The target was the putative anti-sigma factor antagonist BtrV from Bordetella bronchiseptica: MKLTMDKIDGMLIACLQGVVNSANAEQLEAELAAQVDKGERRVVLDLGRLDYISSAGLRVVLLVAKQLRQVQGELVLCELKPHVREVFEISGFLSIFPVANSREAAAAAFKTALPR

The starting antibody Fv, with heavy (HC) and light (LC) chains each numbered sequentially, was: VH: EVQLLESGGGLVQPGGSLRLSCAASGFTFSEYYMSWVRQAPGKGLEWVSSIYRDGRRTYYADSVKGRFTISRDNSKNTLYLQMNSLRAEDTAVYYCARHLTRAKEPPGDAFVWGQGTTVTVSS VL: QAVLTQPASLSASPGASASLTCTLRSGIDVDFNFIYWYQQKPGSPPQYLLRYLSDSEKQQGSGVPSRFSGSKDASANAGILLISGLQSEDEADYYCMIFDNLAWVFGGGTKLTVL

Structure prediction before any mutation:
Amino acid sequence: MKLTMDKIDGMLIACLQGVVNSANAEQLEAELAAQVDKGERRVVLDLGRLDYISSAGLRVVLLVAKQLRQVQGELVLCELKPHVREVFEISGFLSIFPVANSREAAAAAFKTALPR
Amino acid sequence: EVQLLESGGGLVQPGGSLRLSCAASGFTFSEYYMSWVRQAPGKGLEWVSSIYRDGRRTYYADSVKGRFTISRDNSKNTLYLQMNSLRAEDTAVYYCARHLTRAKEPPGDAFVWGQGTTVTVSS
Amino acid sequence: QAVLTQPASLSASPGASASLTCTLRSGIDVDFNFIYWYQQKPGSPPQYLLRYLSDSEKQQGSGVPSRFSGSKDASANAGILLISGLQSEDEADYYCMIFDNLAWVFGGGTKLTVL
């Protein structure tokens, strides 16, 4: 898997590419957690280039979202391909995460305050 | 009122085939994942198969892969299970189930269960 | 090696509480899985009771009395269904379920007897 990051308008855009499985989930967790530790609070996880995510990958997304909530931050997911979206839906996790159709929609969600 | 009514069960010899149907009413059928769950006599619940809202994605328990095919007809509000190469261990009550989706229904209804249809595989 | 393990039976007195456990196998962390619970009475289909991820992410089934609740024991890697104020009508089989690797996995069930 490949993770690239960019900071735009006070948001961290983390673009995740390839496959997330038990072999690389720990690395993904460490990279995202480090950004929260550095003070990032408004994080967009762009899944548009993600081909597959396992249960281990879902655990990482949940851990990072919890870490952000503990520091008054937010995680927004965007660009879910149909089969990746299905994994989140079937697991019940779509009720937990804010999901947007695009990076632009995710940015708008931060500006309009997302009561949960 | 949400209703799920299974049919097509019966007695069949090993190696035979059956097609189960589940007629759905009282909800927007095309917006939900649908599943088959079975229960052998005196045994627990076992997930068999699930199908995505548009019918394009299907998932199967290892015990039935290659023998069973789940399908749906959203224009008829009907879920199907084609069961081929049946074995004695496939003997069970088969339940049709609707499970939670984010489309149009609130969270909290993990499954809505049908009444079940009995499949007996015996010589 | 079973993915979910439930005790085969449990007995409790009317008015008491019953604590039904659902233990996940090593390698599946209870803290990161919704635990779904179902009740089944003889001759009937199962009925959905509740699901539980955490106190902030849980849901009671429609019409399910508040004396049914979910929790977790992380040290035992187990989901818990608590039934307080037991009534004779609570005598049933109880199943837990999780999603694991895009499969729905049920526990073996616990027969609760109210004596």

All structures and binding changes here were predicted by computation, and none was observed experimentally.

## Trial 1: HC 102 and 103

Glycine went in place of both HC Arg102, which grazed BtrV Leu94, and HC Ala103, which had no stable contact. The pair came out behind the starting design in the prediction and was dropped. No reliable binding pose emerged, so contacts could not explain why.

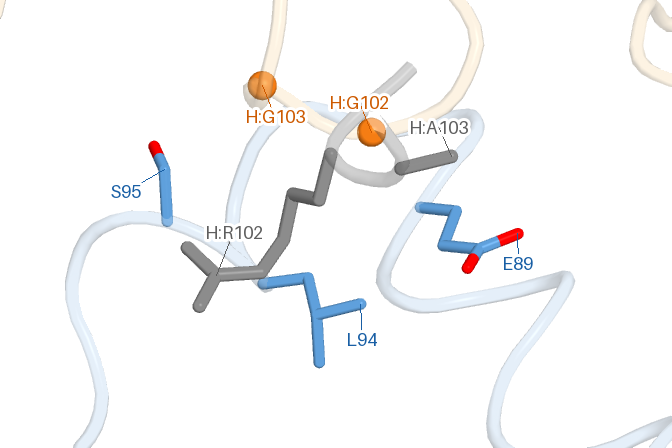
Glycines in place of HC Arg102 and Ala103 near BtrV Glu89, Leu94 and Ser95, with old side chains gray, new ones orange and target residues blue. The close-ups each come from a single predicted structure, whose polar contacts are dashed; the description keeps to bonds found in a majority of the models.

## Trial 2: LC 99

Isoleucine went in place of LC Phe99, a CDR-L3 residue resting against BtrV Ile90 and Ser91. This was a far better predicted binder and became the parent, the design that further swaps built on. Isoleucine kept the contact with target Ile90, and LC Leu102 joined it there. The smaller side chain may have let the loop settle better against that helix.

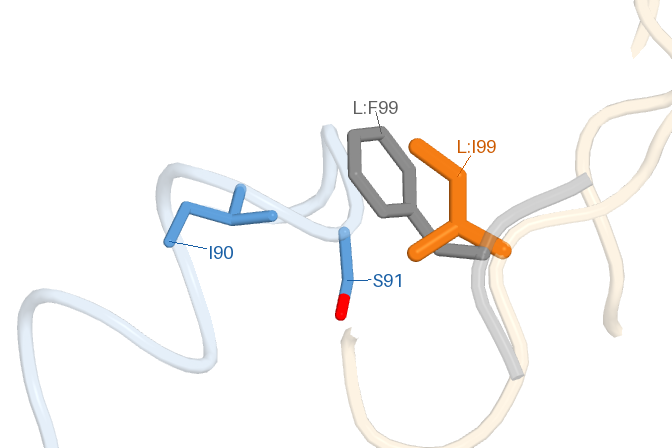
Isoleucine in place of LC Phe99, beside BtrV Ile90 and Ser91.

## Trial 3: HC 57 and LC 32

This trial put serine in place of HC Arg57, salt-bridged to BtrV Glu86, and leucine in place of LC Phe32, which lay against BtrV Arg59, Leu62 and Leu63. The pair outperformed the parent in silico, and both were kept. Serine hydrogen-bonded to the same glutamate, and leucine covered the same three residues. Either might have improved the fit.

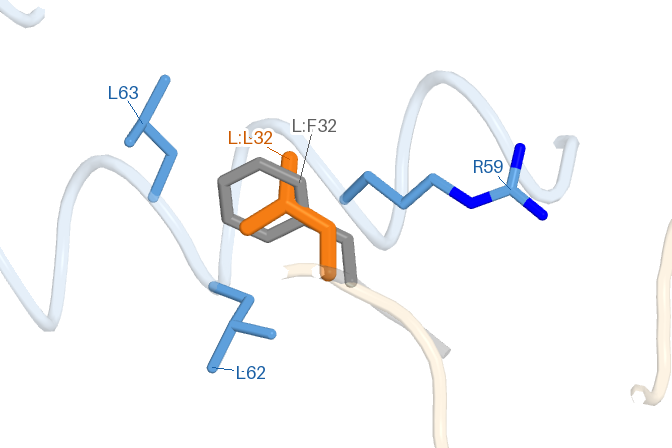
Leucine in place of LC Phe32, beside BtrV Arg59, Leu62 and Leu63.

## Trial 4: HC 103

Glycine in place of HC Ala103, now brushing BtrV Glu89, was tried alone. It came out level in the prediction, so alanine stayed. The glycine backbone hydrogen-bonded to target Ser95, a gain perhaps offset by a floppier loop.

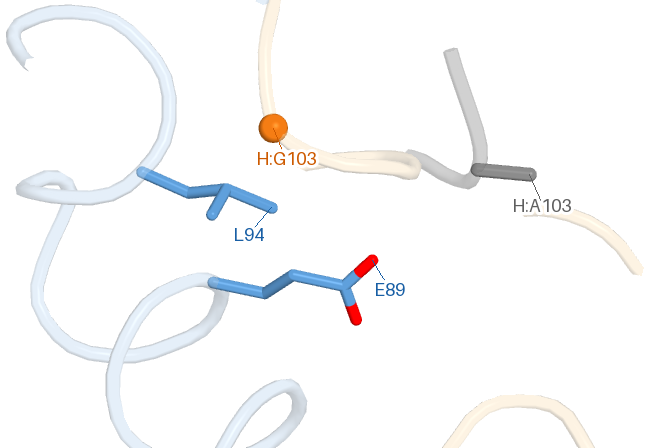
Glycine in place of HC Ala103 near BtrV Glu89 and Leu94, with the old binder overlaid on the new pose.

## Trial 5: HC 99

Glutamine went in place of HC His99, which only skimmed BtrV Ile90. The swap was computed to be neutral and was not kept. Glutamine hydrogen-bonded to that isoleucine's backbone, but HC Tyr52 and Tyr59 lost their packing against it, possibly an even trade.

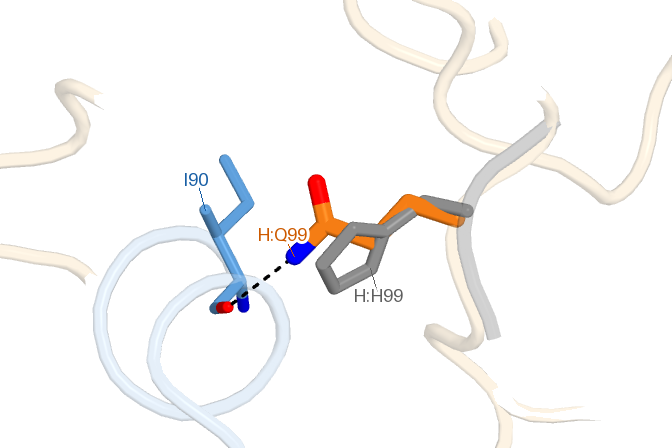
Glutamine in place of HC His99, beside BtrV Ile90.

## Trial 6: LC 32

Phenylalanine returned in place of LC Leu32, which touched BtrV Arg59, Leu62 and Leu63. The reversal underperformed in silico, supporting leucine's part in trial 3, and leucine stayed. The ring reached the same residues, but LC Asn33 and Asp100 lost their bonds to target Arg59 while LC Asp29 gained one. Its bulk probably disturbed its neighbors.

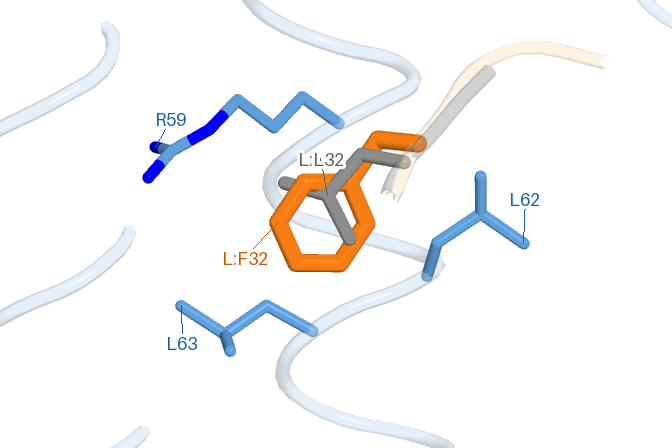
Phenylalanine in place of LC Leu32, beside BtrV Arg59, Leu62 and Leu63.

## Trial 7: HC 57, LC 34 and 53

Lysine went in place of HC Ser57, hydrogen-bonded to BtrV Glu86. Tyrosines went in place of LC Phe34, on BtrV Gly92 and Phe93, and LC Leu53, on BtrV Leu62. Predicted binding hardly changed, and the parent stood. In a shifted pose, lysine found no lasting partner, both tyrosines met target Ile96, and LC Tyr34 hydrogen-bonded to target Ser95. Gains and losses apparently balanced.

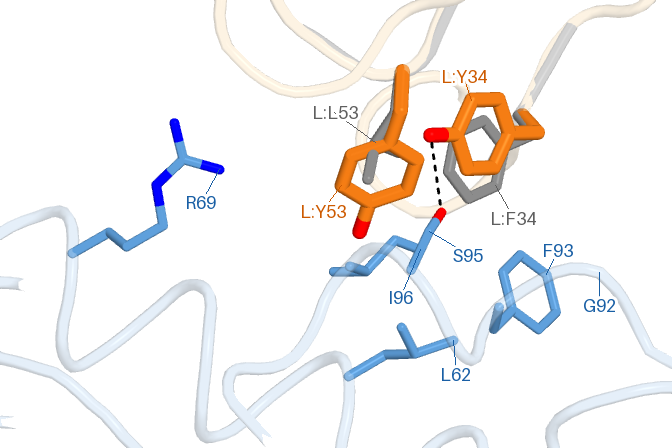
Tyrosines in place of LC Phe34 and Leu53 near BtrV Leu62, Phe93, Ser95 and Ile96, with the old binder overlaid on the new pose.

## Trial 8: LC 53

Next came methionine in place of LC Leu53, which leaned on BtrV Leu62. The two performed about equally in silico, so leucine remained. Methionine also reached target Phe93, but LC Ile99 came off target Ile90, which may have canceled the benefit.

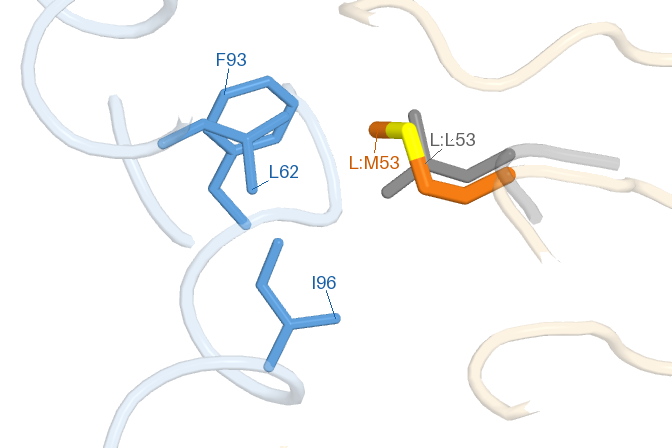
Methionine in place of LC Leu53, near BtrV Leu62, Phe93 and Ile96.

## Trial 9: LC 33

Phenylalanine went in place of LC Asn33, a hydrogen-bond partner of BtrV Arg59. The result was a poorer predicted binder and was discarded. The ring made no consistent contact, and LC Leu32 and Leu53 both left target Leu62. The arginine seemed to need a polar partner here.

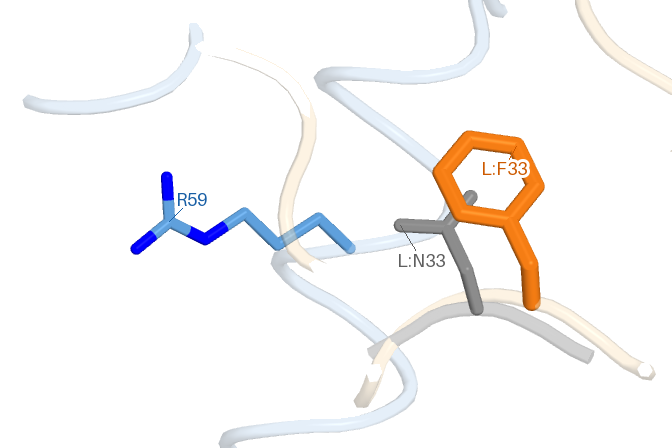
Phenylalanine in place of LC Asn33, near BtrV Arg59.

## Trial 10: HC 52, 53 and 105

Asparagine went in place of HC Tyr52, which contacted BtrV Glu86, Glu89 and Ile90, and tyrosine in place of HC Arg53, salt-bridged to BtrV Glu89. Leucine also went in place of HC Glu105, which had no regular partner. The set was computed to be unfavorable and was dropped. Asparagine held only target Glu86, and the other two made no firm contact. Giving up a hydrogen bond and a salt bridge to target Glu89 was a likely cost.

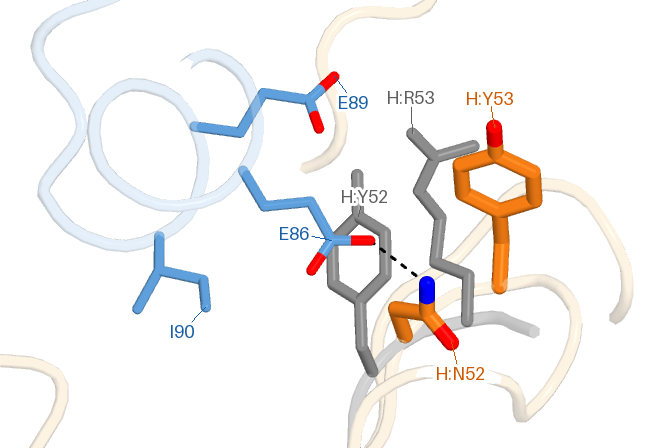
Asparagine and tyrosine in place of HC Tyr52 and Arg53, near BtrV Glu86, Glu89 and Ile90.

## Trial 11: LC 34 and 100

This trial put histidine in place of LC Phe34, which covered BtrV Gly92 and Phe93, and proline in place of LC Asp100, salt-bridged to BtrV Arg59. It came out far behind in the prediction, and neither swap was kept. The pose moved, histidine engaged only target Gly92, and proline just grazed target Ser55. Lost aromatic packing and the lost charge could both have mattered.

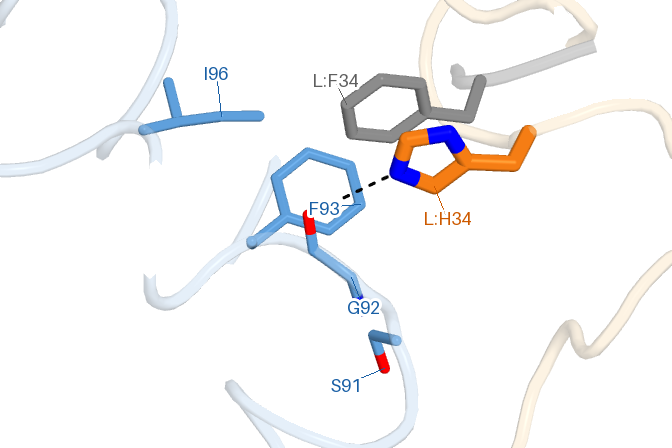
Histidine in place of LC Phe34, near BtrV Ser91, Gly92, Phe93 and Ile96.

## Trial 12: HC 33 and 101

Tryptophan went in place of HC Tyr33 and valine in place of HC Thr101. Both old residues touched BtrV Ile90, and the threonine also hydrogen-bonded to the backbone of BtrV Glu89. The pair underperformed in silico and was set aside. Tryptophan added contacts with target Glu86 and Glu89, but valine lost the backbone bond, and HC Tyr52 and Tyr59 left target Ile90. Crowding or the missing hydroxyl may have been responsible.

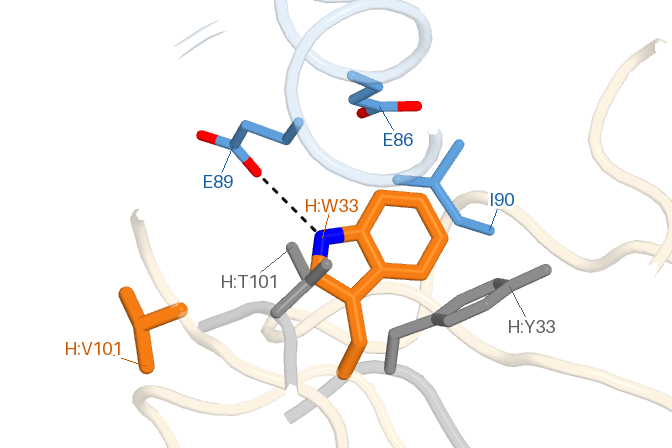
Tryptophan and valine in place of HC Tyr33 and Thr101, near BtrV Glu86, Glu89 and Ile90.

## Trial 13: HC 102 and LC 100

Glycine in place of HC Arg102, which brushed BtrV Glu89, was paired with leucine in place of LC Asp100, a charged partner of BtrV Arg59. Computed to be unfavorable, the pair went no further. Glycine kept the faint contact, while leucine could not form the salt bridge, and LC Asn33 also let go of target Arg59. Those losses seemed the likelier cause.

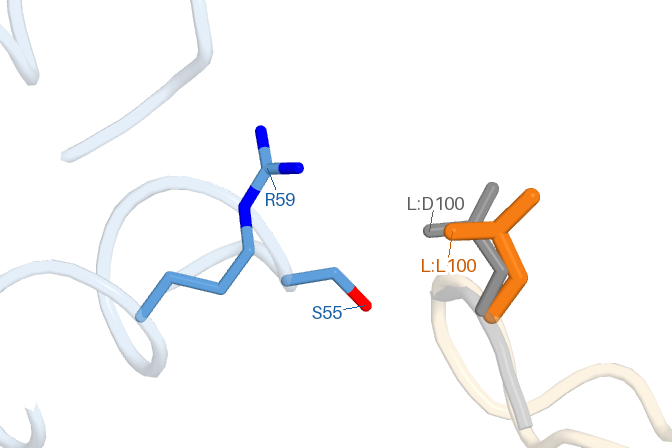
Leucine in place of LC Asp100, near BtrV Ser55 and Arg59.

## Trial 14: LC 57

Aspartate went in place of LC Glu57, which rested on BtrV Ile96. The prediction was essentially a tie, leaving the parent unchanged. The shorter acid made the same contact, suggesting that length mattered little here.

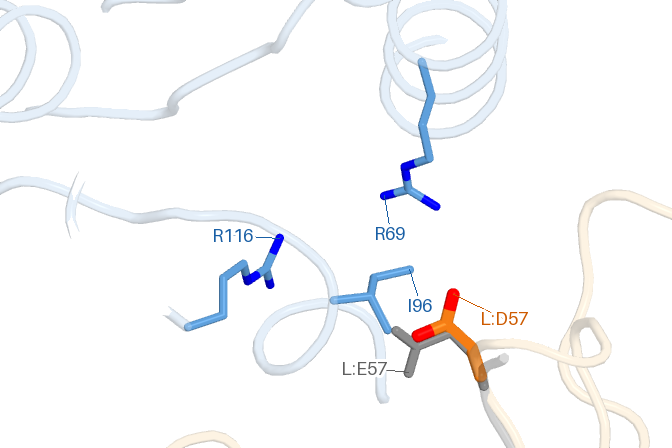
Aspartate in place of LC Glu57, near BtrV Arg69, Ile96 and Arg116.

## Trial 15: HC 101 and 102, LC 32

Valine went in place of HC Thr101, bonded to the backbone of BtrV Glu89, and glycine in place of HC Arg102, which skimmed that glutamate. Aspartate went in place of LC Leu32, on BtrV Arg59, Leu62 and Leu63. This made a far poorer predicted binder, and the parent stood. The pose shifted and valine lost the hydrogen bond, though glycine made one. Aspartate salt-bridged to target Arg59 but abandoned both leucines, plausibly because a charge suited that greasy patch poorly.

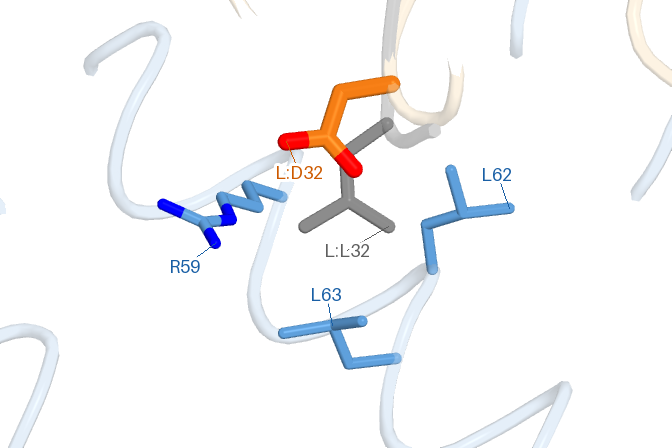
Aspartate in place of LC Leu32, near BtrV Arg59, Leu62 and Leu63.

## Trial 16: HC 57

Threonine was tried in place of HC Ser57, which hydrogen-bonded to BtrV Glu86. It roughly matched the parent in silico and was not adopted. Threonine traded that bond for packing against the glutamate, apparently at little cost.

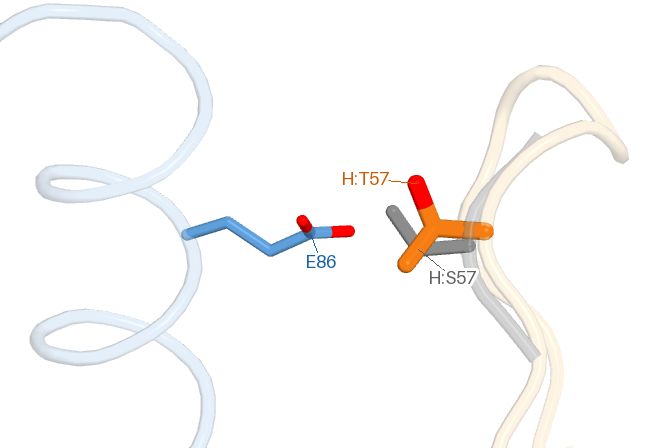
Threonine in place of HC Ser57, beside BtrV Glu86.

## Trial 17: LC 101

Aspartate went in place of LC Asn101, which was linked to BtrV Ser55 by hydrogen bonds involving each residue's backbone. The swap came out slightly ahead in the prediction and was carried forward. The same bonds persisted, so contacts did not explain the small gain.

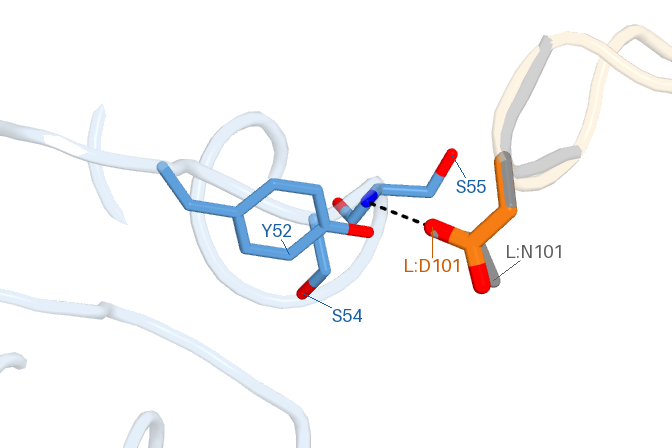
Aspartate in place of LC Asn101, near BtrV Tyr52, Ser54 and Ser55.

## Trial 18: HC 33 and 102, LC 33

Leucine went in place of HC Tyr33, on BtrV Ile90, glycine in place of HC Arg102, grazing BtrV Glu89, and aspartate in place of LC Asn33, hydrogen-bonded to BtrV Arg59. Together they outperformed the parent in silico and were all kept. Leucine preserved the packing, glycine made only glancing contacts, and aspartate turned the hydrogen bond into a salt bridge. That bridge was a plausible contributor, though no swap was tested alone.

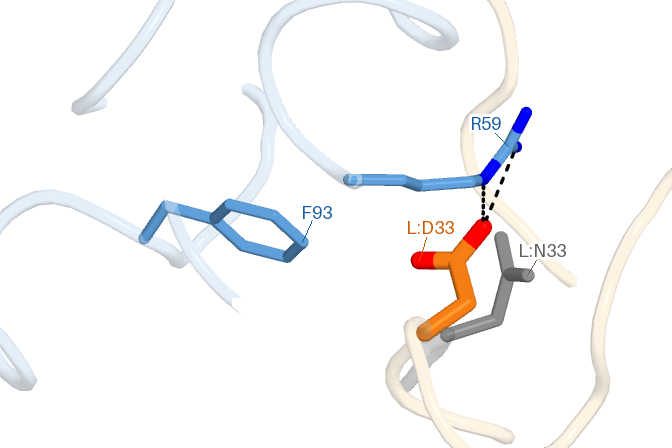
Aspartate in place of LC Asn33, near BtrV Arg59 and Phe93.

## Trial 19: LC 33 and 101

Phenylalanine went in place of LC Asp33, salt-bridged to BtrV Arg59, and asparagine in place of LC Asp101, bonded to BtrV Ser55. The pair was computed to be strongly unfavorable and was rejected. Asparagine still bonded to the serine and the ring lay against the arginine, but the salt bridges from both LC 33 and LC Asp100 vanished. Given the small effect in trial 17, those losses probably dominated.

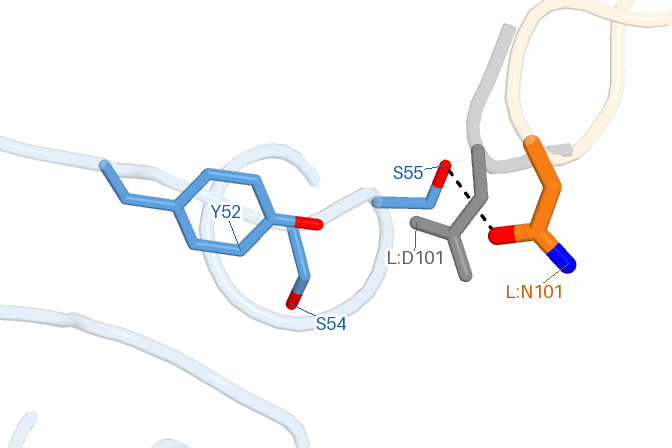
Asparagine in place of LC Asp101, near BtrV Tyr52, Ser54 and Ser55.

## What the predictions favored

The best design came from trial 18 and was a far better predicted binder than the start: VH: EVQLLESGGGLVQPGGSLRLSCAASGFTFSEYLMSWVRQAPGKGLEWVSSIYRDGRSTYYADSVKGRFTISRDNSKNTLYLQMNSLRAEDTAVYYCARHLTGAKEPPGDAFVWGQGTTVTVSS VL: QAVLTQPASLSASPGASASLTCTLRSGIDVDLDFIYWYQQKPGSPPQYLLRYLSDSEKQQGSGVPSRFSGSKDASANAGILLISGLQSEDEADYYCMIIDDLAWVFGGGTKLTVL

It carried Leu33, Ser57 and Gly102 on the HC, and Leu32, Asp33, Ile99 and Asp101 on the LC.

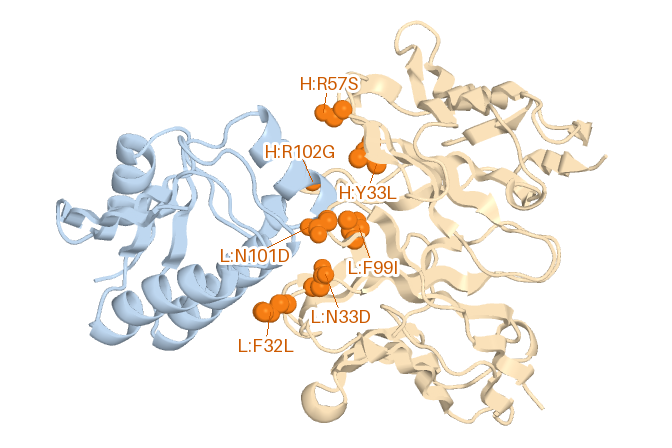
The final complex, with BtrV pale blue, the binder pale orange and side chains that differ from the start as orange spheres.

The predictions favored medium-sized aliphatic side chains against BtrV's hydrophobic helical surfaces. LC Ile99 on target Ile90 and LC Leu32 on target Leu62 and Leu63 each beat phenylalanine in a single swap. HC Leu33 and LC Phe34, Leu53 and Leu102 supplied further nonpolar packing.

Around that packing, they favored complementary polar groups. LC Asp33 and Asp100 paired with target Arg59, LC Asp101 held target Ser55, and HC Tyr52 and Arg53 engaged target Glu89. Hydroxyls from HC Ser57 and Tyr59 met target Glu86. Conservative swaps at HC 57, LC 53 and LC 57 were tolerated.

The changes to avoid, by these predictions, were nonpolar residues at LC 33 or 100, a ring or an acid at LC 32, removal of the HC partners of target Glu89, and glycines at both HC 102 and 103. Several of those warnings rested on combined swaps and were correspondingly less certain.